# Editing an antibody Fv against the phosphocarrier protein NPr

Target, NPr: MDKVIRRMEIVNEKGLHARAAAKLVEVVEGFDARAEVSCNGQSASGDSIMGLLMLAAAKGTTIDVEVVGPDATPLAEAVSALVADRFGESM

Starting Fv: VH: EVQLVQSGAEVKKPGASVKVSCKASGYDITIYYMHWVRQAPGQGLEWIGYINVRKGKATYARKFQGRVTMTADTSTSTVYMELSSLRSEDTAVYYCARSFLYFSFDLGYWGQGTLVTVSS VL: DVQVTQSPSSLSASVGDRVTITCRSSQSLLDKFGIQRLSWYLHKPGKAPQLLIYEGEYRNSGVPDRFSGSGSGTDFTLTISSLQPEDFATYYCQQGVSERPTFGQGTKVEIK

Structure prediction before any mutation:
Amino acid sequence: MDKVIRRMEIVNEKGLHARAAAKLVEVVEGFDARAEVSCNGQSASGDSIMGLLMLAAAKGTTIDVEVVGPDATPLAEAVSALVADRFGESM
Amino acid sequence: EVQLVQSGAEVKKPGASVKVSCKASGYDITIYYMHWVRQAPGQGLEWIGYINVRKGKATYARKFQGRVTMTADTSTSTVYMELSSLRSEDTAVYYCARSFLYFSFDLGYWGQGTLVTVSS
Amino acid sequence: DVQVTQSPSSLSASVGDRVTITCRSSQSLLDKFGIQRLSWYLHKPGKAPQLLIYEGEYRNSGVPDRFSGSGSGTDFTLTISSLQPEDFATYYCQQGVSERPTFGQGTKVEIK
């Protein structure tokens, strides 16, 4: 079982709000792997919109993403790209 | 900058096959789906299929199942669509288009189009 | 397969007019993540299609704010608040809720 850890910064204006969380969950569910997202001493499963919202990860927040499973590397890359793409938001 | 550059126009006879290329730059083609869409003269946009390059797996519109094959070459960042048993009604402009976000079907980036003409 | 139907099929309008195009789906386009899987495209002869609106209401980067999308479930609307000369084109809606997306038949917006 592969394990990958990535650290990334939230760069969209609204941060990890409901629409962003939904897209993150959609990405995670597309891979044979599990993700855990952490910031400020709290963590949430990458397949839980409500859990991700409770992290309150605003713009400028650094998050850690731990990915475990056969698709750990490609999922970690996809999550990194989604965050860097501002979750598809123009700002 | 994401760019999709397609191969040039083709003229084919009925019964032949055509293979259109779409060279991608500015992103990793193994992450986003690549779609193909066509427009025949006087017609609307028609979705043909997409390929998941990472898994080497394509999904095709039911109308094209059995006549279309989508492939990719990651070393050249190029995706191909091959349509066989061509008929005159296959005359169209063929576009490659990348999904806007990962597994989404919002087509945010488009190639310039490739005119395929099927005539005897 | 999910079917989407546009109305009207064509319309004539003048620069400055407010234009409204509707898209109706045979099934709800709300996915399990709470996302409205409908997009709108602009297409001019000789050019590639251009994504205008995604997820029902969100404007793509670089798209002027005179374009707006609204609606949910099965009924969606594209509105052009003040038509400009460059807006004369054919507009398409597209559902992306199923594994096989489909386009509407198109709405041609012509100069009066």
């Amino acid at each position: 079982m592969d394990k990958v850890i990535r650290r990334m910064e939230i760069v969209n204006e609204k941060g990890l709000h409901a629409r962003a969380a939904a897209k993150l969950v959609e990405v995670v569910e597309g891979f044979d792997a599990r993700a855990e997202v952490s910031c400020n001493g709290q963590s949430a499963s990458g397949d839980s919109i409500m859990g991700l919202l409770m992290l309150a990860a605003a713009k400028g927040t650094t998050i850690d993403v731990e990915v475990v499973g056969p698709d750990a590397t490609p999922l970690a890359e996809a999550v990194s790209a989604l965050v860097a793409d501002r979750f598809g938001e123009s700002m | 900058e994401v760019q999709l550059v397609q191969s040039g126009a083709e003229v084919k006879k009925p019964g032949a096959s055509v293979k259109v290329s779409c060279k991608a730059s500015g992103y990793d083609i193994t992450i986003y789906y690549m779609h193909w869409v066509r427009q025949a003269p006087g017609q609307g946009l028609e979705w043909i299929g997409y390929i998941n390059v990472r898994k080497g797996k394509a999904t095709y519109a039911r109308k094209f199942q059995g006549r279309v094959t989508m492939t990719a070459d990651t070393s050249t960042s190029t995706v191909y669509m091959e349509l066989s048993s061509l008929r005159s009604e296959d005359t169209a402009v063929y576009y490659c288009a990348r999904s806007f976000l990962y597994f989404s079907f919002d087509l945010g980036y488009w190639g310039q189009g490739t005119l395929v003409t099927v005539s005897s | 397969d999910v079917q989407v139907t546009q109305s009207p099929s064509s319309l004539s309008a003048s620069v400055g007019d407010r234009v409204t195009i509707t898209c109706r789906s045979s099934q709800s386009l709300l996915d399990k993540f709470g996302i409205q899987r409908l997009s709108w495209y602009l297409h001019k002869p000789g050019k590639a299609p251009q994504l205008l609106i995604y997820e029902g209401e969100y404007r793509n980067s670089g798209v002027p704010d005179r374009f707006s999308g609204s609606g949910s479930g099965t009924d969606f609307t594209l509105t052009i608040s003040s038509l400009q000369p460059e807006d004369f084109a054919t507009y398409y809606c597209q559902q992306g809720v199923s594994e096989r997306p489909t386009f509407g038949q198109g709405t041609k917006v012509e100069i009066k």

All effects on binding are estimated from modeled structures, and neither structures nor effects have been checked by experiment.

## Round 1: What do H:Phe103 to His and L:Phe33 to Asp do?

Prediction: The pair is predicted to be damaging, so the starting design remains the running best. H:Phe103 originally rests against NPr's Val27, Gly30 and Phe31, and L:Phe33 against Val25, Glu26 and Glu29. (H: and L: mark the antibody's heavy and light chains, each numbered sequentially; unprefixed residues are NPr's.) The variant cannot be placed reliably, but histidine may be too polar for its patch, and the glutamates may repel aspartate.

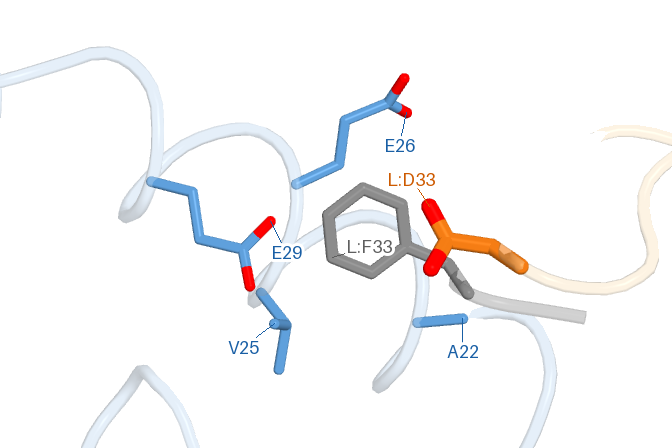
L:Phe33 to Asp, with the old side chain gray, the new one orange, and target residues including Glu26 and Glu29 blue. Dashes in these pictures mark polar contacts in a single prediction; only those that persist from model to model count as bonds in the text.

## Round 2: How do H:Leu101 to Thr and L:Tyr58 to Glu fare?

Prediction: Predicted affinity falls, and both edits are dropped. H:Leu101 lies against Lys23 and Gly88, and L:Tyr58 against Arg19. The new contacts are uncertain, though both replacements offer less surface for packing.

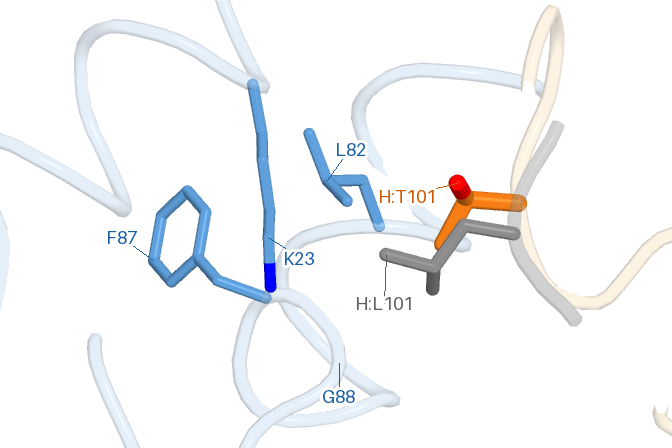
H:Leu101 to Thr, with Lys23, Leu82, Phe87 and Gly88.

## Round 3: What follows from H:Arg54 to Lys?

Prediction: The variant is predicted to bind more weakly, so arginine stays. It contacts Phe31 and Pro74, while the lysine variant has no dependable model. Since the charge is preserved, arginine's reach or flat guanidinium group may be what counts.

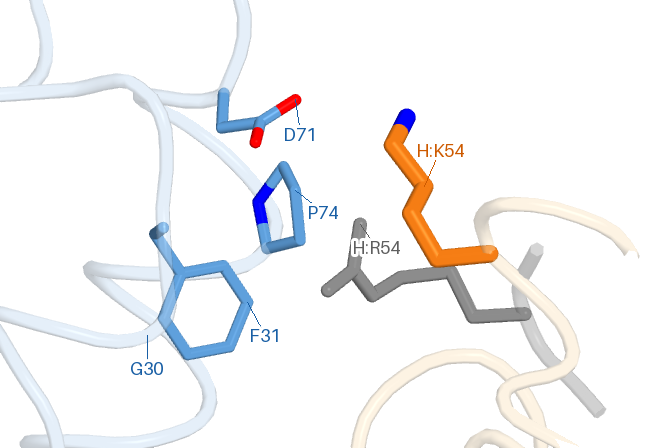
H:Arg54 to Lys, with Phe31, Asp71 and Pro74.

## Round 4: What about L:Phe33 to Leu?

Prediction: Predicted affinity decreases, and the edit is set aside. The original ring covers Val25, Glu26 and Glu29. Leucine's placement is unresolved, but hydrophobic character alone seems insufficient on this acidic helix face.

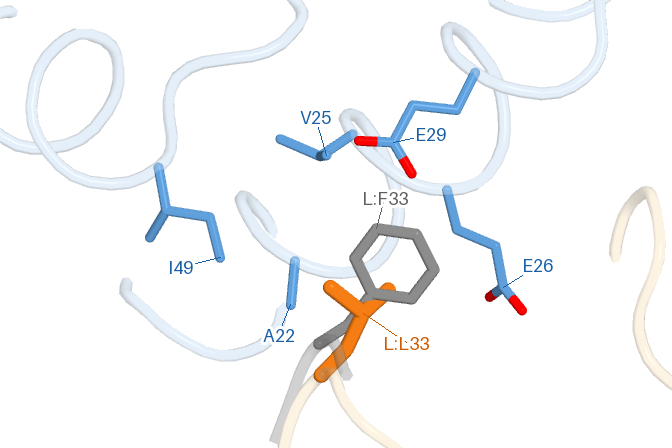
L:Phe33 to Leu, with Val25, Glu26 and Glu29.

## Round 5: What happens with H:Leu101 to Arg and H:Phe103 to Leu?

Prediction: Together they are predicted to be damaging, and neither is kept. No trustworthy arrangement emerges. Arginine could bring a positive charge beside Lys23, while leucine removes the ring next to Val27 and Phe31, but this round cannot separate their effects.

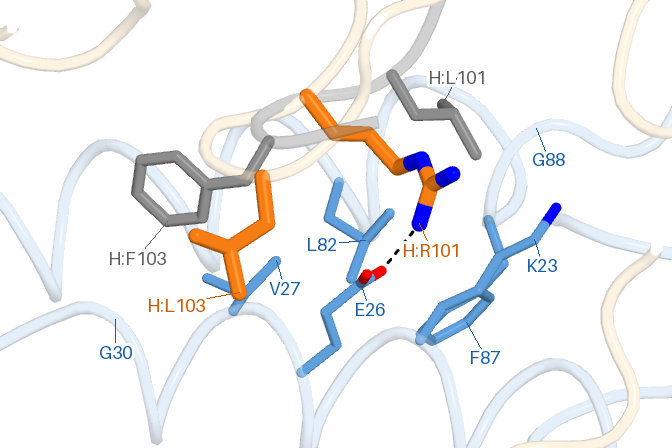
H:Leu101 to Arg and H:Phe103 to Leu, with Lys23, Val27 and Leu82.

## Round 6: What does H:Tyr102 to Phe do?

Prediction: Predicted affinity falls, leaving the running best unchanged. This CDR-H3 tyrosine sits among Val27, Ala78, Ala81 and Leu82, hydrogen bonding to the backbone at Ala78, Ala81 and Leu82. Phenylalanine's contacts are unknown, but a large ring here may need the hydroxyl to hold it in place.

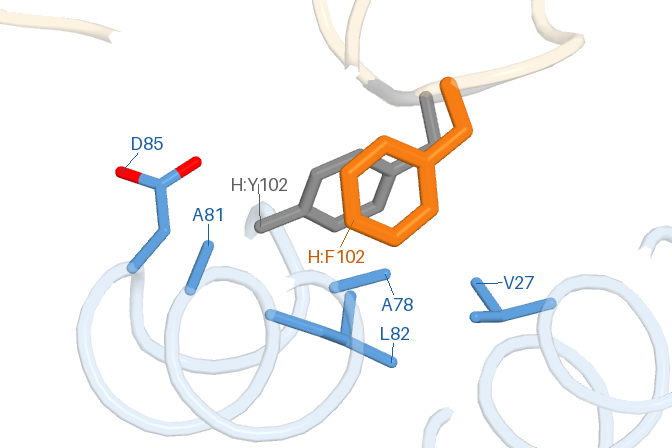
H:Tyr102 to Phe, with Val27, Ala78, Ala81 and Leu82.

## Round 7: How does H:Leu101 to Asp fare?

Prediction: This edit is predicted to be damaging and is discarded. Aspartate could in principle pair with Lys23, but no reliable structure supports that. Leucine's nonpolar contact with Lys23 and Gly88 probably suits the site better than a partly buried charge.

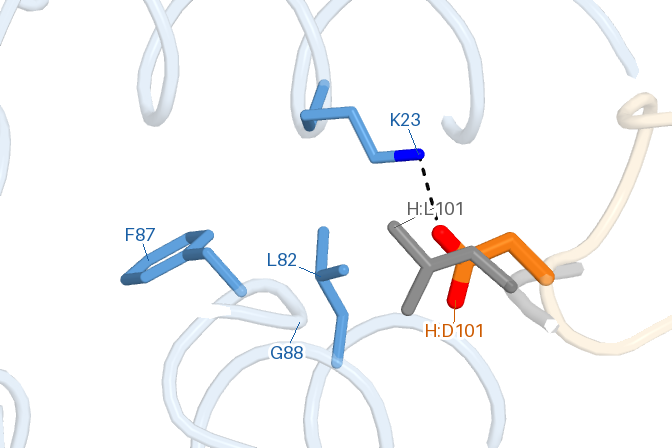
H:Leu101 to Asp, with Lys23, Leu82 and Gly88.

## Round 8: What about H:Arg54 to Ser?

Prediction: Predicted affinity decreases, so arginine is retained. Although the new geometry is unclear, serine is probably too short to replace its contact with Phe31 and Pro74.

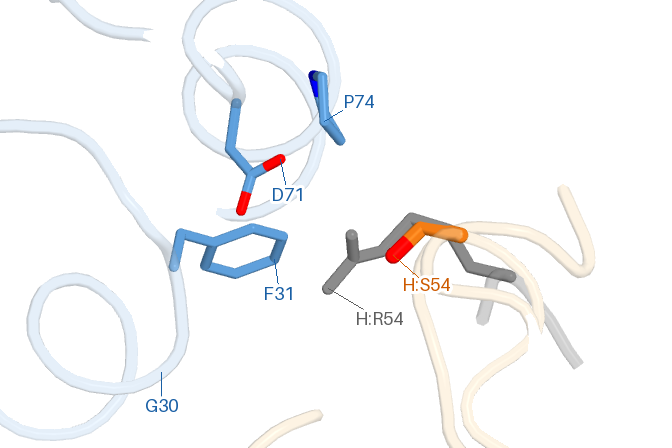
H:Arg54 to Ser, with Phe31, Asp71 and Pro74.

## Round 9: What follows from L:Ile35 to Phe?

Prediction: Predicted affinity rises, and this variant becomes the running best. Isoleucine only grazes Ala22, Lys23 and Glu26, whereas phenylalanine settles against Arg19, Ala22 and Lys23. The larger ring plausibly fills space between CDR-L1 and the helix, where arginine and lysine offer long hydrocarbon stems. Elsewhere, H:Asp28 no longer lies close to the similarly charged Glu77.

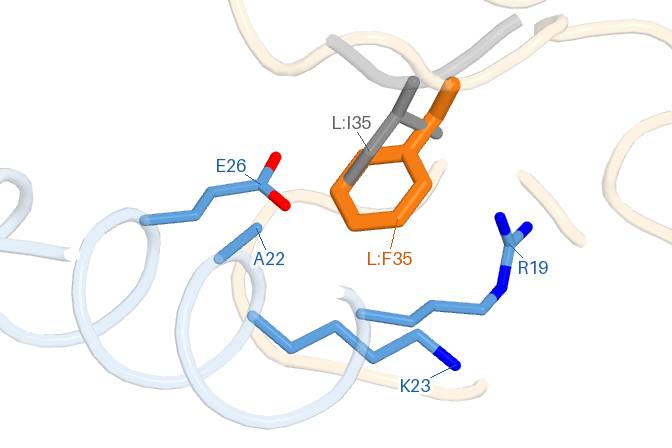
L:Ile35 to Phe, with Arg19, Ala22 and Lys23.

## Round 10: What do H:Leu101 to Phe and L:Phe35 to Met do?

Prediction: The variant is predicted to bind far more weakly and is dropped. In the running best, H:Leu101 fits against Lys23 and Leu82, and L:Phe35 also meets Lys23. With no credible model of the variant, crowding by the new ring and loss of the old one are both possible causes.

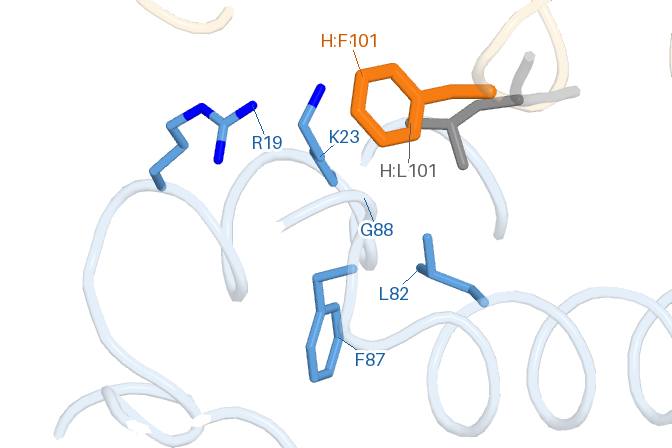
H:Leu101 to Phe, with Lys23, Leu82 and Phe87.

## Round 11: How do H:Phe100 to Ser and L:Phe35 to His fare?

Prediction: Predicted affinity falls sharply, so both phenylalanines stay. H:Phe100 covers Gly88, and L:Phe35 covers Arg19, Ala22 and Lys23. The replacements cannot be located with confidence, but both are smaller and more polar, which suggests lost packing.

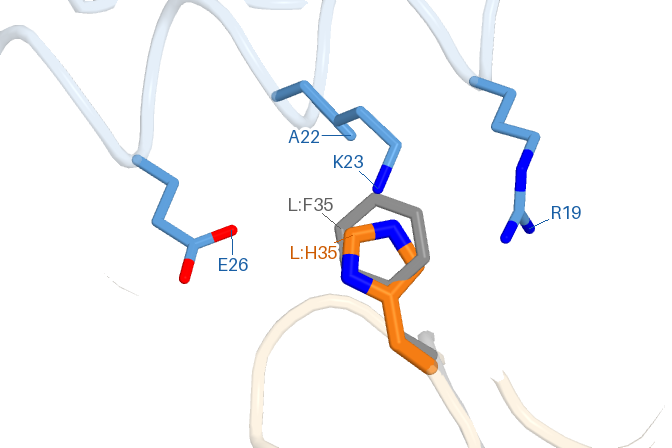
L:Phe35 to His, with Arg19, Ala22 and Lys23.

## Round 12: What happens with L:Phe33 to Arg?

Prediction: The edit is predicted to be tolerated, with little change, and is not carried forward. Arginine keeps the contact with Glu26 and forms a salt bridge to Glu29, while L:Lys32 loses its own bridge to that glutamate. The exchange may roughly cancel out, although heavy-chain packing also shifts and H:Asp28 again approaches Glu77.

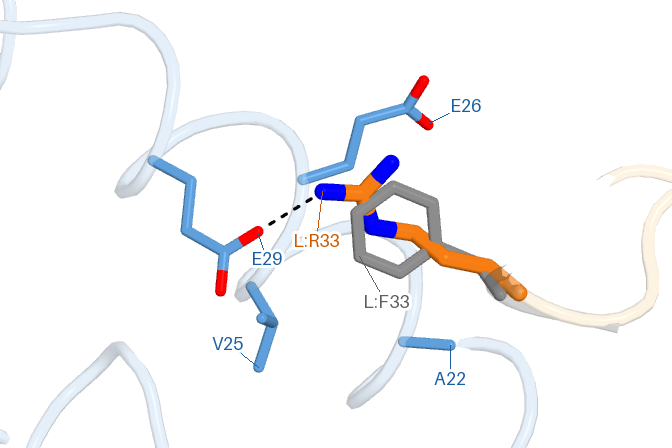
L:Phe33 to Arg, with Glu26 and Glu29.

## Round 13: What about H:Asp28 to Asn with L:Phe33 to Tyr?

Prediction: Predicted affinity increases greatly, and both edits join the running best. Tyrosine preserves the ring's contact with Glu26 and Glu29 and adds a hydrogen bond to Glu29. H:Asp28 has no consistent partner, while asparagine brushes Glu77 without bringing a negative charge. The added bond and the removed charge may both contribute; neither edit is tested alone.

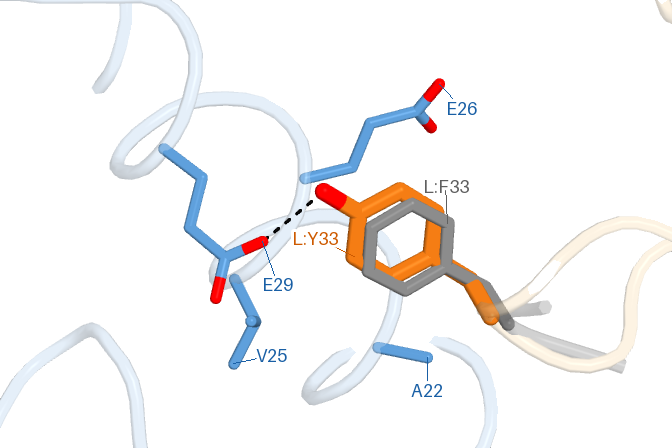
L:Phe33 to Tyr, with Val25, Glu26 and Glu29.

## Round 14: What do H:Tyr102 to Pro and H:Phe103 to Leu do?

Prediction: The pair is predicted to be highly advantageous and is carried forward. Going into this round, H:Tyr102 leans on Phe31 and no longer makes its original backbone hydrogen bonds. Proline instead meets Ala78. Leucine keeps H:Phe103's contacts with Val27 and Phe31 but gives up Glu26 and Gly30.

These contacts do not explain so large a gain. Proline restricts the backbone and might steady CDR-H3 in a suitable shape, but the credit belongs to the pair.

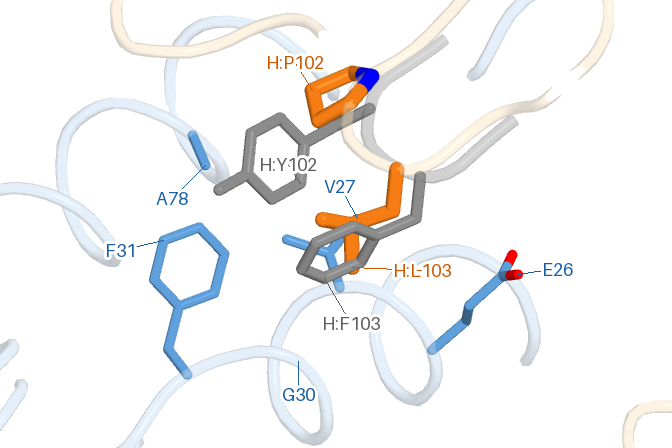
H:Tyr102 to Pro and H:Phe103 to Leu, with Val27, Phe31 and Ala78.

## Round 15: How do L:Tyr54 to Leu and L:Glu55 to Gln fare?

Prediction: The variant is predicted to bind more weakly, and neither edit is adopted. The framework residue L:Tyr54 hydrogen bonds to the Gly88 backbone, whereas leucine merely skims Arg19. Glutamine replaces L:Glu55's salt bridges to Arg19 and Lys23 with a hydrogen bond to Arg19. Either loss could matter.

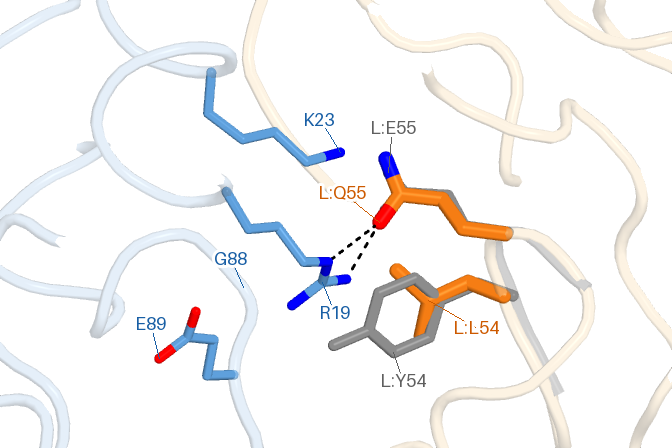
L:Tyr54 to Leu and L:Glu55 to Gln, with Arg19, Lys23 and Gly88.

## Round 16: What follows from H:Phe100 to His and L:Phe35 to Ile?

Prediction: Predicted affinity decreases, and the running best stands. Histidine still covers Gly88, but isoleucine keeps only Ala22, losing the ring's contact with Arg19 and Lys23. That agrees with round 9, though histidine may share responsibility.

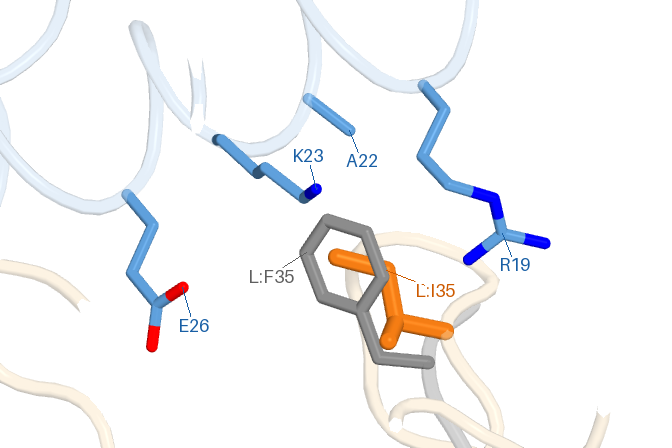
L:Phe35 to Ile, with Arg19, Ala22 and Lys23.

## Round 17: What happens with L:Phe35 to Ile and L:Arg37 to Tyr?

Prediction: The combination is predicted to be severely damaging and is discarded. Isoleucine hardly reaches the helix that phenylalanine covers. Tyrosine trades L:Arg37's salt bridge with Glu26 for a hydrogen bond, and L:Tyr33 shifts its packing from Glu29 to Ile49. The losses apparently outweigh any relief from removing a positive charge near Lys23.

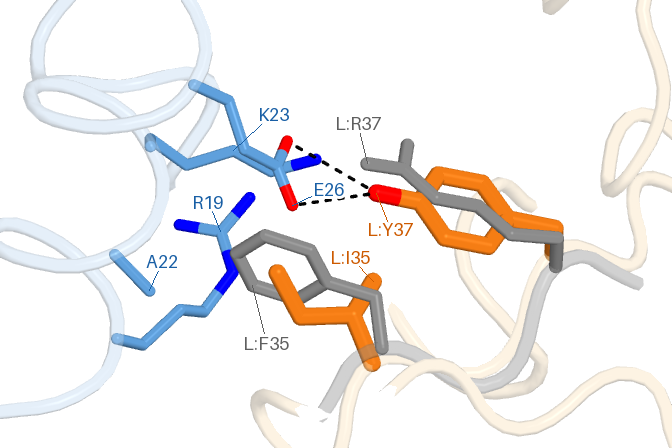
L:Phe35 to Ile and L:Arg37 to Tyr, with Ala22, Lys23 and Glu26.

## Round 18: What about L:Tyr33 to His with L:Tyr58 to Asp?

Prediction: Predicted affinity falls, so both tyrosines remain. Histidine keeps the hydrogen bond to Glu29 but loses packing against Val25 and Glu29. Aspartate forms a salt bridge with Arg19 in place of tyrosine's packing and hydrogen bond, and L:Lys32 gains a bridge to Glu29. The added charge pairs seem not to repay the lost ring contacts.

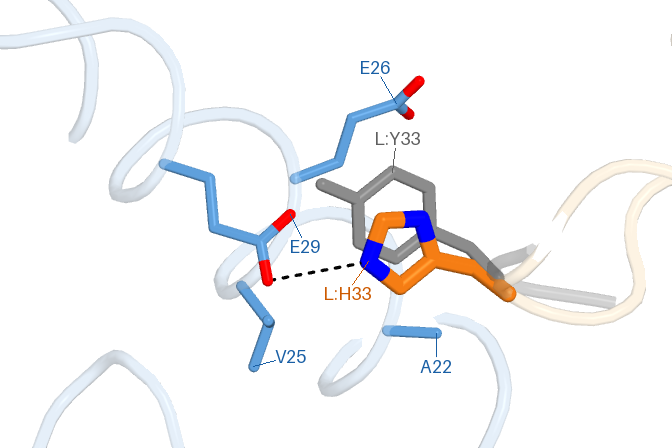
L:Tyr33 to His, with Val25, Glu26 and Glu29.

## Which design comes out on top?

The round 14 design is the overall best and is predicted to bind far more tightly than the start. It carries H:Asp28 to Asn, H:Tyr102 to Pro, H:Phe103 to Leu, L:Phe33 to Tyr and L:Ile35 to Phe.

Its sequence: VH: EVQLVQSGAEVKKPGASVKVSCKASGYNITIYYMHWVRQAPGQGLEWIGYINVRKGKATYARKFQGRVTMTADTSTSTVYMELSSLRSEDTAVYYCARSFLPLSFDLGYWGQGTLVTVSS VL: DVQVTQSPSSLSASVGDRVTITCRSSQSLLDKYGFQRLSWYLHKPGKAPQLLIYEGEYRNSGVPDRFSGSGSGTDFTLTISSLQPEDFATYYCQQGVSERPTFGQGTKVEIK

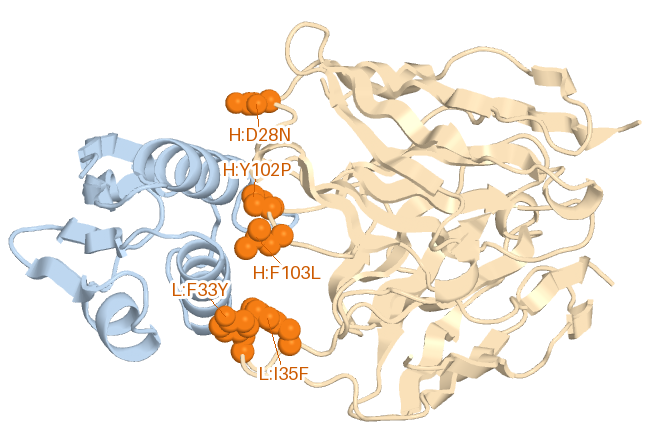
The whole final complex, with NPr pale blue, the Fv pale orange, and side chains that differ from the start as orange spheres.

## What does NPr want from a binder?

Along the helix from Arg19 to Glu29, the predictions favor aromatic rings supported by matching charges. L:Phe35 against Arg19, Ala22 and Lys23 is the only gain traced to a single edit. L:Tyr33 and L:Tyr58 combine packing with hydrogen bonds, while L:Glu55 pairs with Arg19 and Lys23, and L:Arg37 with Glu26. Support for these four comes from paired edits.

On the neighboring nonpolar surface, the models prefer compact side chains: H:Leu101 against Lys23, Leu82 and Phe87, and H:Pro102 together with H:Leu103 against Ala78, Val27 and Phe31. H:Arg54 covers Phe31 and Pro74 and forms a salt bridge to Asp71, while H:Phe100 and L:Tyr54 engage Gly88.

The predictions argue against shortening H:Arg54, putting a charge in place of H:Leu101, or exchanging the light chain's contact rings for smaller side chains, even where the exchange offers a new salt bridge.